# Fitting a minibinder to the strands of NapD

How does a small protein grip a surface where greasy side chains lie beside charged ones? The strands of NapD, a chaperone from Pseudomonadota, pose that problem: covering nonpolar groups is generally favorable, but covering charges costs them their contact with water.

The target sequence: MNYSGVLVSAFPGRYDEMLRELDTIEGVEVHQQDPDHNRCIIVIEAPDVTAEVDLFKAVSTLSGVADAALVVHNFEDDAVVCSSNT

The starting minibinder, 74 residues long: PPPNTLVFEFESKGVKLIILIDLENGVVRGRFFRRYPGTNEYYELPRTYEAKVDNTKEILKAFLDAIFIVLKLQ

The binder lays its helix across NapD's strands, while its first strand meets the target's tail at V80 and C82. Each step compares a variant with the template, the best design so far. All structures and binding changes here are a computational model's predictions, not observations.

## Step 1: E11Q

Problem: Is E11Q predicted to strengthen or weaken binding?

Solution: Neither; predicted binding stays about the same. E11, on the binder's first strand, has no steady partner, and the neutral glutamine only grazes target N85. Binder L60 loses contact with target F75 at no apparent cost. The template stays.

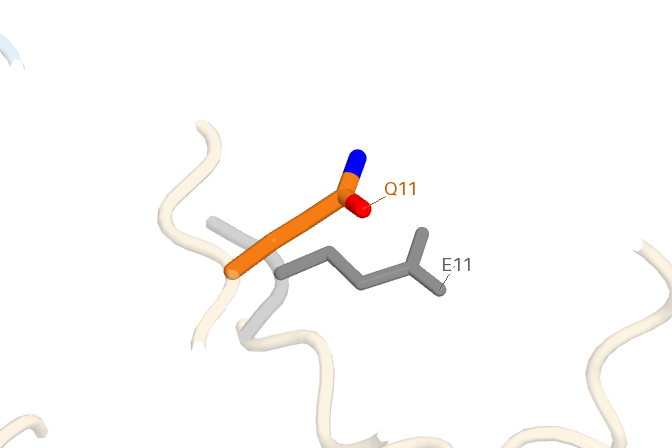
E11Q, with the old side chain gray and the new one orange; target residues, blue in other close-ups, are too distant to draw. Dashes in these pictures mark polar contacts in a single prediction; only those that persist from model to model count as bonds in the text.

## Step 2: K57N

Problem: Would you keep the K57N variant or drop it?

Solution: Drop it; predicted binding suffers. On the binder's helix, K57 lies against target Y3 and forms a salt bridge with target E29. Asparagine cannot be placed reliably, but being short and neutral, it probably lacks the reach and charge for that job.

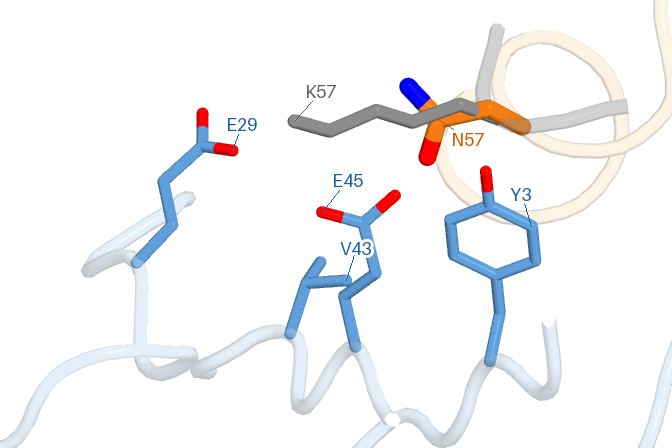
K57N beside target Y3, E29, V43 and E45.

## Step 3: K13S

Problem: Does K13S weaken binding?

Solution: No, predicted binding looks unaffected. Neither lysine nor serine in this binder loop holds on to NapD. Binder D65 gains contact with target H31, but the template remains the same.

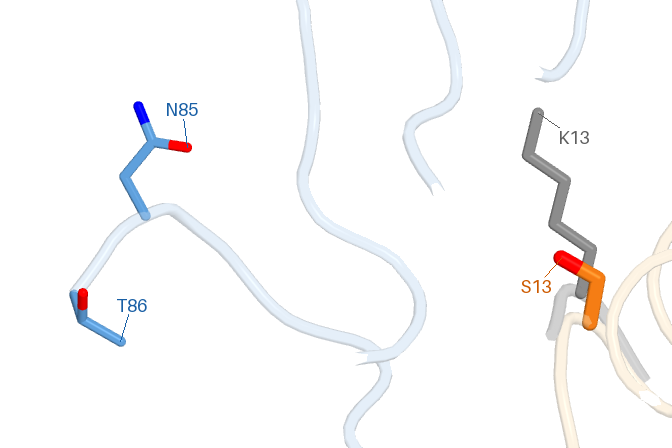
K13S near target N85 and T86.

## Step 4: L64E

Problem: Is L64E expected to strengthen or weaken binding?

Solution: It is predicted to weaken it greatly, and is set aside. L64 sits mid-helix against target G5, H31 and I41. Glutamate's position is uncertain, but burying a charge where leucine covers backbone and nonpolar atoms is likely to be costly.

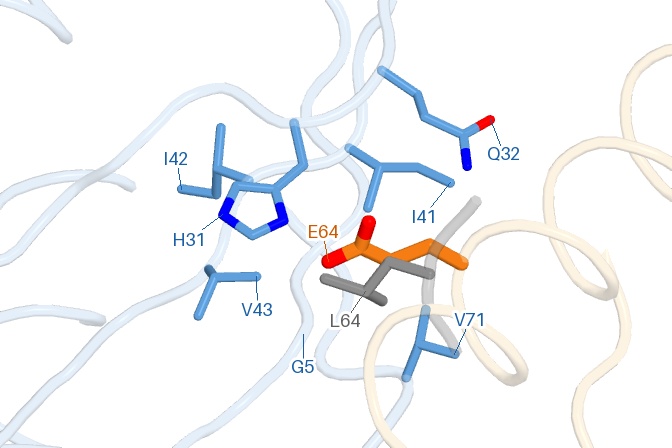
L64E among target residues including G5, H31 and I41.

## Step 5: F68Q

Problem: Would you keep F68Q or drop it?

Solution: Drop it; modelled binding suffers badly. One helical turn beyond binder L64, the F68 ring covers target Q32, Q33, D34 and I41. The model gives no dependable arrangement for glutamine, whose flexible, polar side chain presumably cannot replace that broad, flat surface.

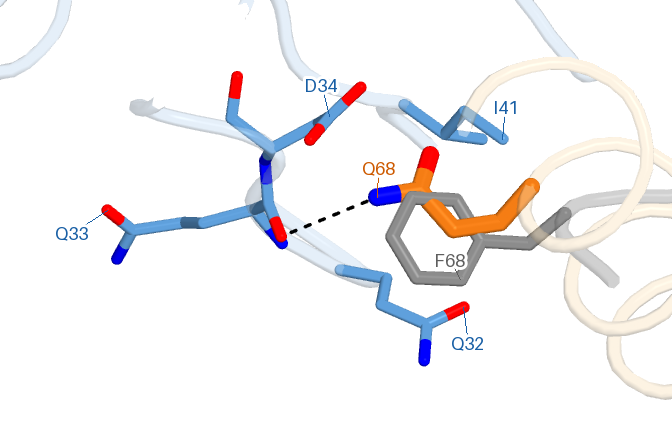
F68Q with target Q32, Q33, D34 and I41.

## Step 6: L64V and K72R

Problem: Do L64V and K72R together weaken binding?

Solution: Yes, they are predicted to, so the template stands. On its helix, L64 meets target G5, H31 and I41, and K72 pairs with target D34. Neither replacement is placed with confidence. Arginine keeps the charge while valine shortens the reach, making valine the likelier culprit, though the pair cannot prove it.

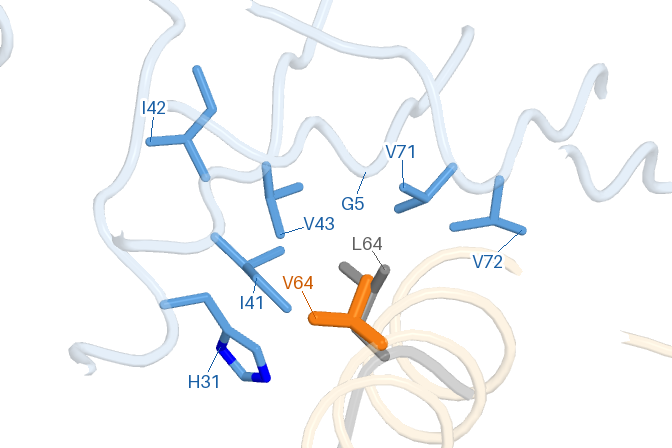
L64V near target residues including G5, H31 and I41.

## Step 7: L64F and F68L

Problem: Is L64F with F68L predicted to strengthen or weaken binding?

Solution: The prediction is far weaker binding, and the pair is dropped. The original helix residues share target I41, with leucine by target G5 and the ring by target Q33. The swapped geometry is unresolved. Since the composition is identical, shape at each position seems to matter beyond greasiness alone.

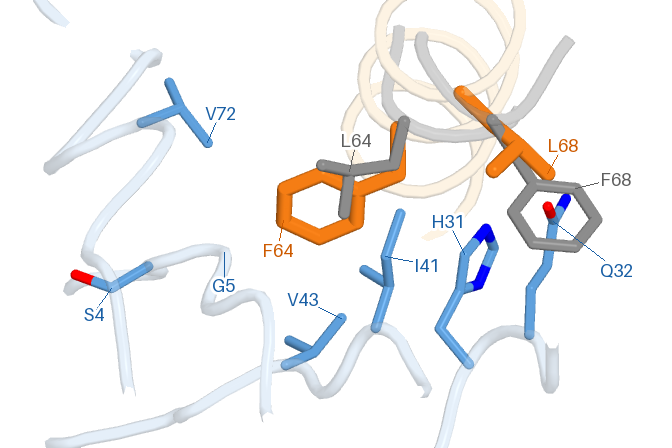
L64F and F68L with target residues including G5, H31, Q32 and I41.

## Step 8: K61S and L64S

Problem: Would you keep or drop the variant with K61S and L64S?

Solution: Drop it; computed binding falls sharply. Helix residue K61 forms a salt bridge with target E29 and meets target H31 through packing and a backbone hydrogen bond. Binder L64 covers the adjoining patch. The serines have no trustworthy placement, but are probably too small and polar to substitute. Their separate costs are unknown.

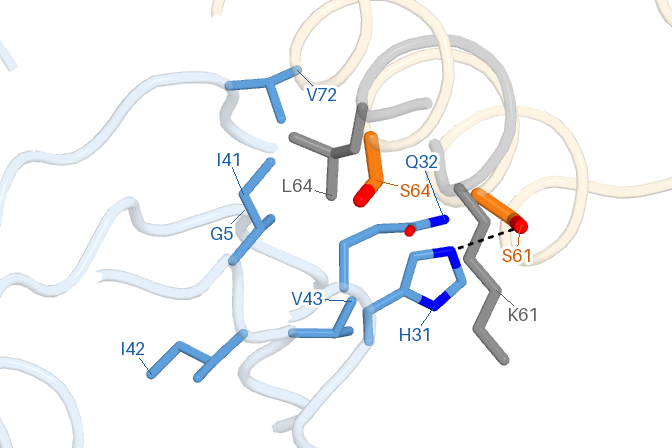
K61S and L64S near target residues including G5, H31, I41 and V43.

## Step 9: E11K and L73M

Problem: Do E11K and L73M weaken binding?

Solution: No, modelled binding looks unaffected. Neither strand position 11 nor helix position 73 steadily touches NapD, before or after, which may be why even a charge reversal passes unnoticed. Neither edit is carried forward.

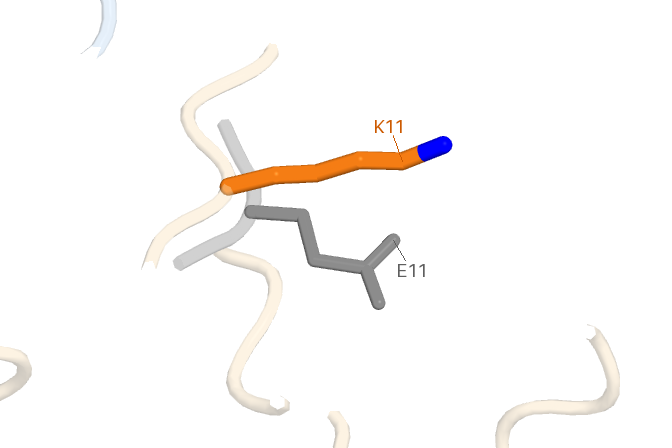
E11K, with no target residue near enough to draw.

## Step 10: D65L

Problem: Is D65L predicted to strengthen or weaken binding?

Solution: Neither; the prediction is about level, and the template keeps D65. This helix aspartate hydrogen-bonds to target H31 and Q32, whereas leucine simply rests against Q32. The new packing may offset the lost bonds, or those bonds may gain little over bonds to water.

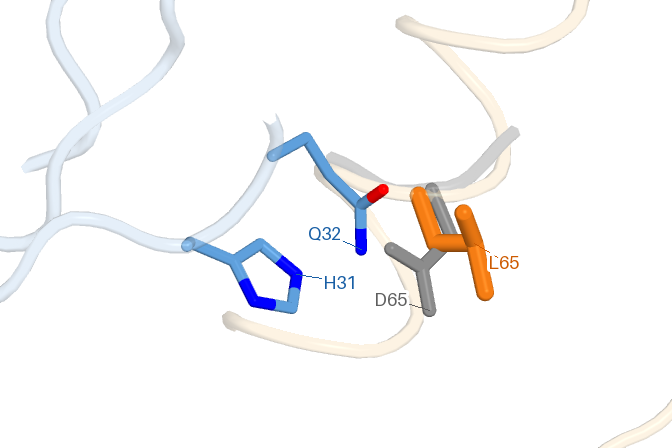
D65L beside target H31 and Q32.

## Step 11: E11D

Problem: Would you keep E11D or drop it?

Solution: Either way; predicted binding doesn't shift. The edit shortens a strand side chain while preserving its charge, and neither acid has a lasting target contact. The template retains E11.

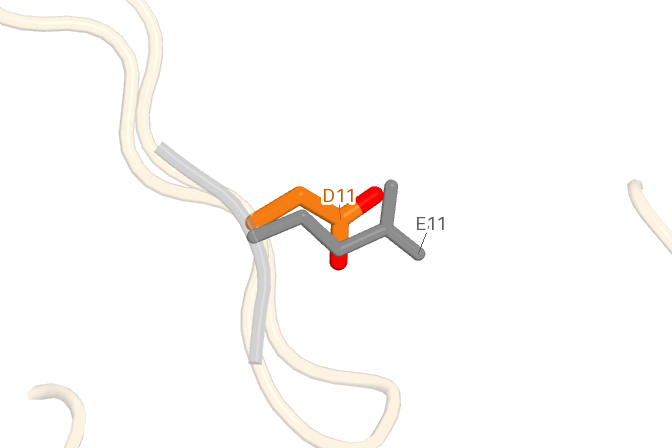
E11D, with no target residue within drawing distance.

## Step 12: I59L

Problem: Does I59L weaken binding?

Solution: No, computed binding looks much the same. Helix residue I59 touches F75 in a target loop. After the edit, both binder L59 and L60 lack that contact, suggesting it contributes little. The template is unchanged.

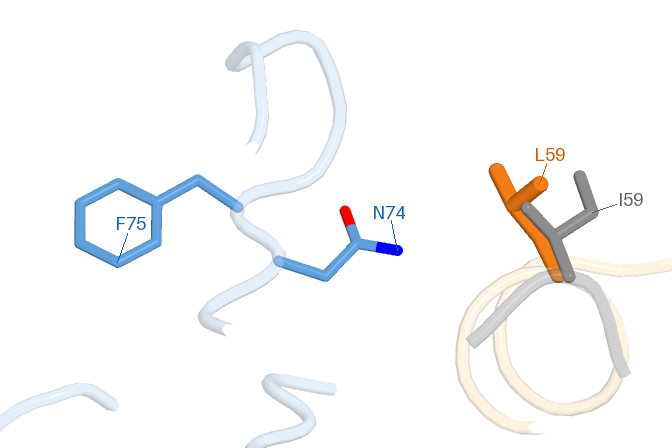
I59L beside target N74 and F75.

## Step 13: K13R

Problem: Is K13R expected to strengthen or weaken binding?

Solution: Neither; predicted binding holds steady, and K13 stays. Like lysine and serine, arginine finds no stable target partner from this binder loop.

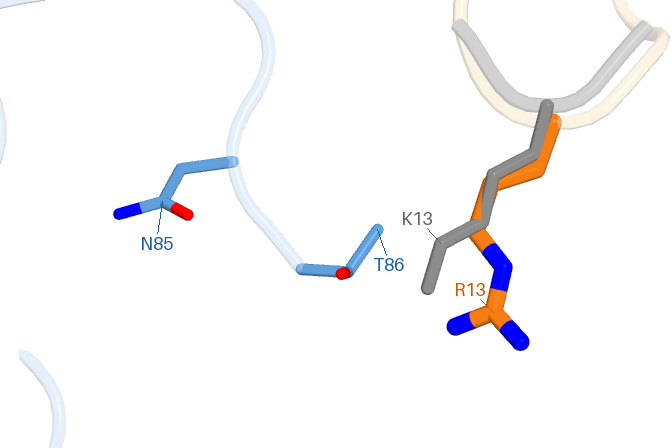
K13R near target N85 and T86.

## Step 14: F10I

Problem: Would you keep F10I or drop it?

Solution: Either way; modelled binding hardly moves. On the binder's first strand, phenylalanine touches target C82. Isoleucine meets target V81 instead, which binder F63 now also reaches. This looks like an even exchange of nonpolar contacts, and the template stands.

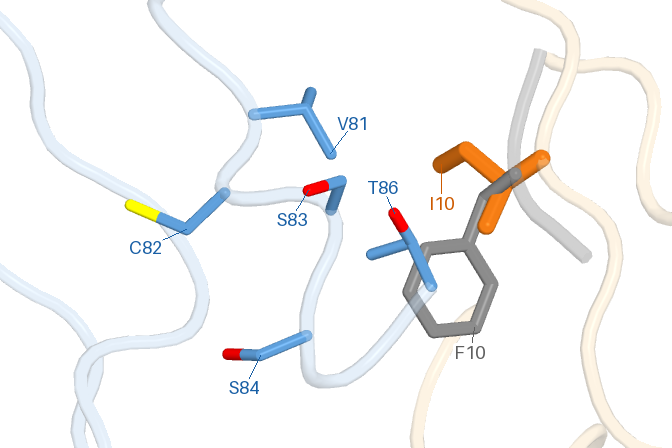
F10I with target V81, C82, S83, S84 and T86.

## Step 15: F10Y

Problem: Does F10Y weaken binding?

Solution: No, it is predicted to strengthen it, and this variant becomes the template. Tyrosine keeps the ring and adds a hydroxyl, and its contact moves from target C82 to S84. A polar tip may suit this serine-containing tail, but no new hydrogen bond appears, so the contacts do not fully explain the gain.

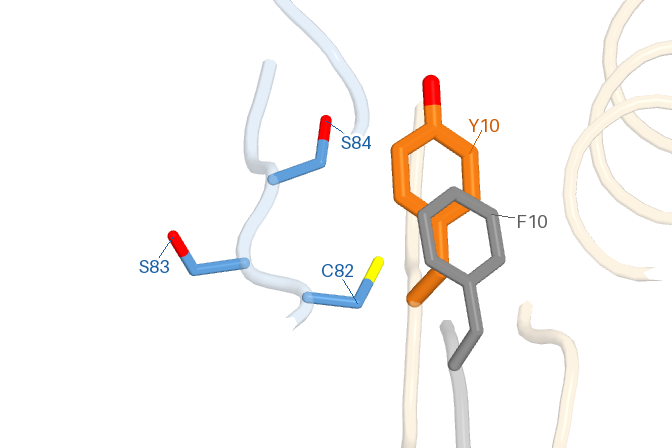
F10Y beside target C82, S83 and S84.

## Step 16: N55S and I67V

Problem: Is N55S with I67V predicted to strengthen or weaken binding?

Solution: The pair is predicted to strengthen it, and both edits join F10Y in the template. Loop position 55 has no steady target contact in either form. On the helix, I67 only brushes target V72 and C82, whereas V67 settles against target V71, as binder L64 now does too. The smaller side chain may let the helix seat better, though neither edit is tested alone.

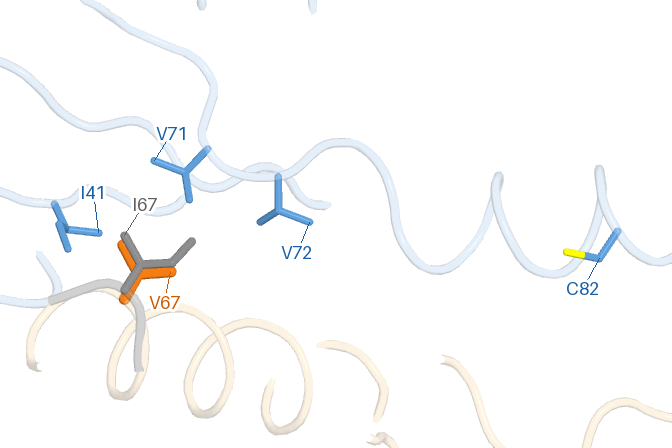
I67V among target I41, V71, V72 and C82.

## Step 17: K61L and F63W

Problem: Would you keep or drop the variant with K61L and F63W?

Solution: Drop it; predicted binding suffers. Both edits lie on the helix. L61 still touches target H31 but gives up the backbone hydrogen bond to it and the salt bridge to target E29. W63 meets target V72 and F75, as phenylalanine does.

Elsewhere, binder K57 loses its salt bridges to target E29 and E45, binder L60 leaves target F75, and binder Q74 gains a hydrogen bond to target R39. Lost charge pairing is a plausible cause, but tryptophan's bulk could also contribute.

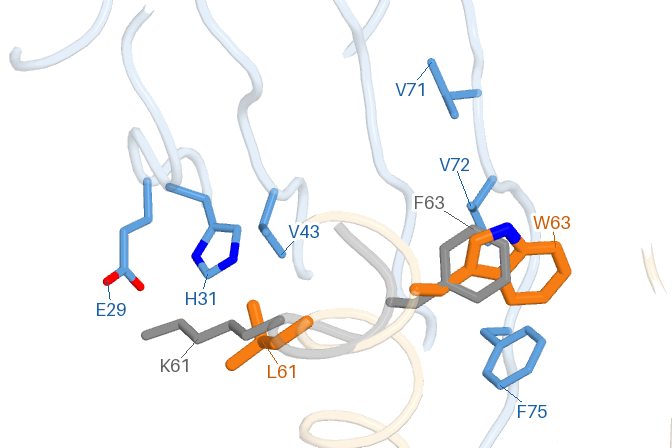
K61L and F63W with target E29, H31, V43, V71, V72 and F75.

## Step 18: F63I

Problem: Does F63I weaken binding?

Solution: No, it strengthens predicted binding and enters the template. Isoleucine preserves this helix position's contacts with target V72 and F75, and binder F8 now reaches V72 as well. Removing the ring may make room for that packing. The gain comes despite binder K57 losing its salt bridge to target E45.

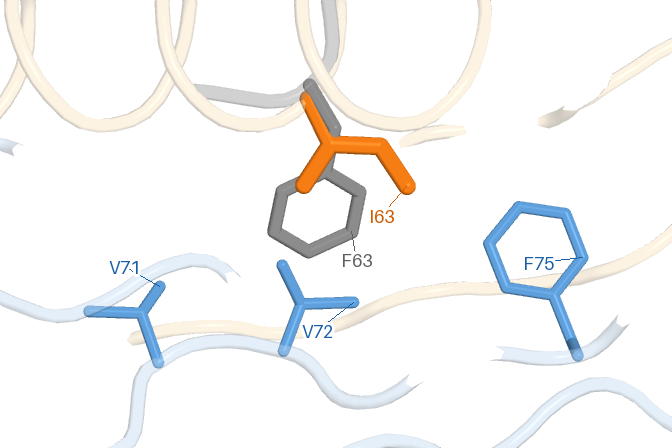
F63I beside target V71, V72 and F75.

## The resulting design

The best design in the series carries F10Y, N55S, F63I and I67V. Its predicted binding is far better than the start's, and its interface is modelled with confidence.

Its sequence: PPPNTLVFEYESKGVKLIILIDLENGVVRGRFFRRYPGTNEYYELPRTYEAKVDSTKEILKAILDAVFIVLKLQ

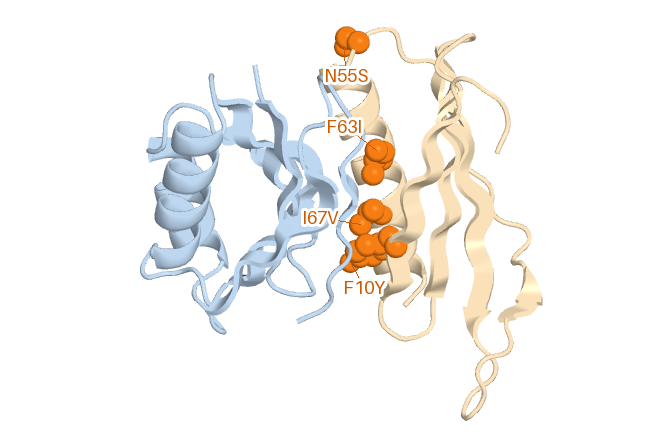
The whole final complex, with NapD pale blue, the binder pale orange and side chains that differ from the start as orange spheres.

## What NapD wants from a binder

The predictions favor a helix with a carefully shaped nonpolar face. At its center, binder L64 covers target G5, H31, I41, V71 and V72, while the ring of binder F68 spans target Q32 to D34 and I41. Binder L60, against target Y3, S4, V43 and V72, and binder L71, against target L7 and R39, extend that face, although neither is varied here.

Around it, long, positive side chains appear to suit the target's acids. Binder K61 pairs with target E29, and binder K72 with target D34, though neither is edited alone. Lysine is also favored over asparagine at binder position 57, where the contact that lasts into the final design is with target Y3.

Near target V71 and V72, the predictions favor compact, branched side chains: isoleucine at binder position 63 and, with the caveat that it arrives alongside N55S, valine at 67. Tyrosine is preferred at binder position 10, where it ends up against target V71 and S83. Binder positions 11, 13, 59, 65 and 73 tolerate the substitutions tried.

The clearest things to avoid, by these predictions, are a negative charge at binder position 64 and a polar amide in place of the ring at 68. Variants that shrink L64, swap it with F68 or remove the charge of K61 also fare worse, though each involves paired edits.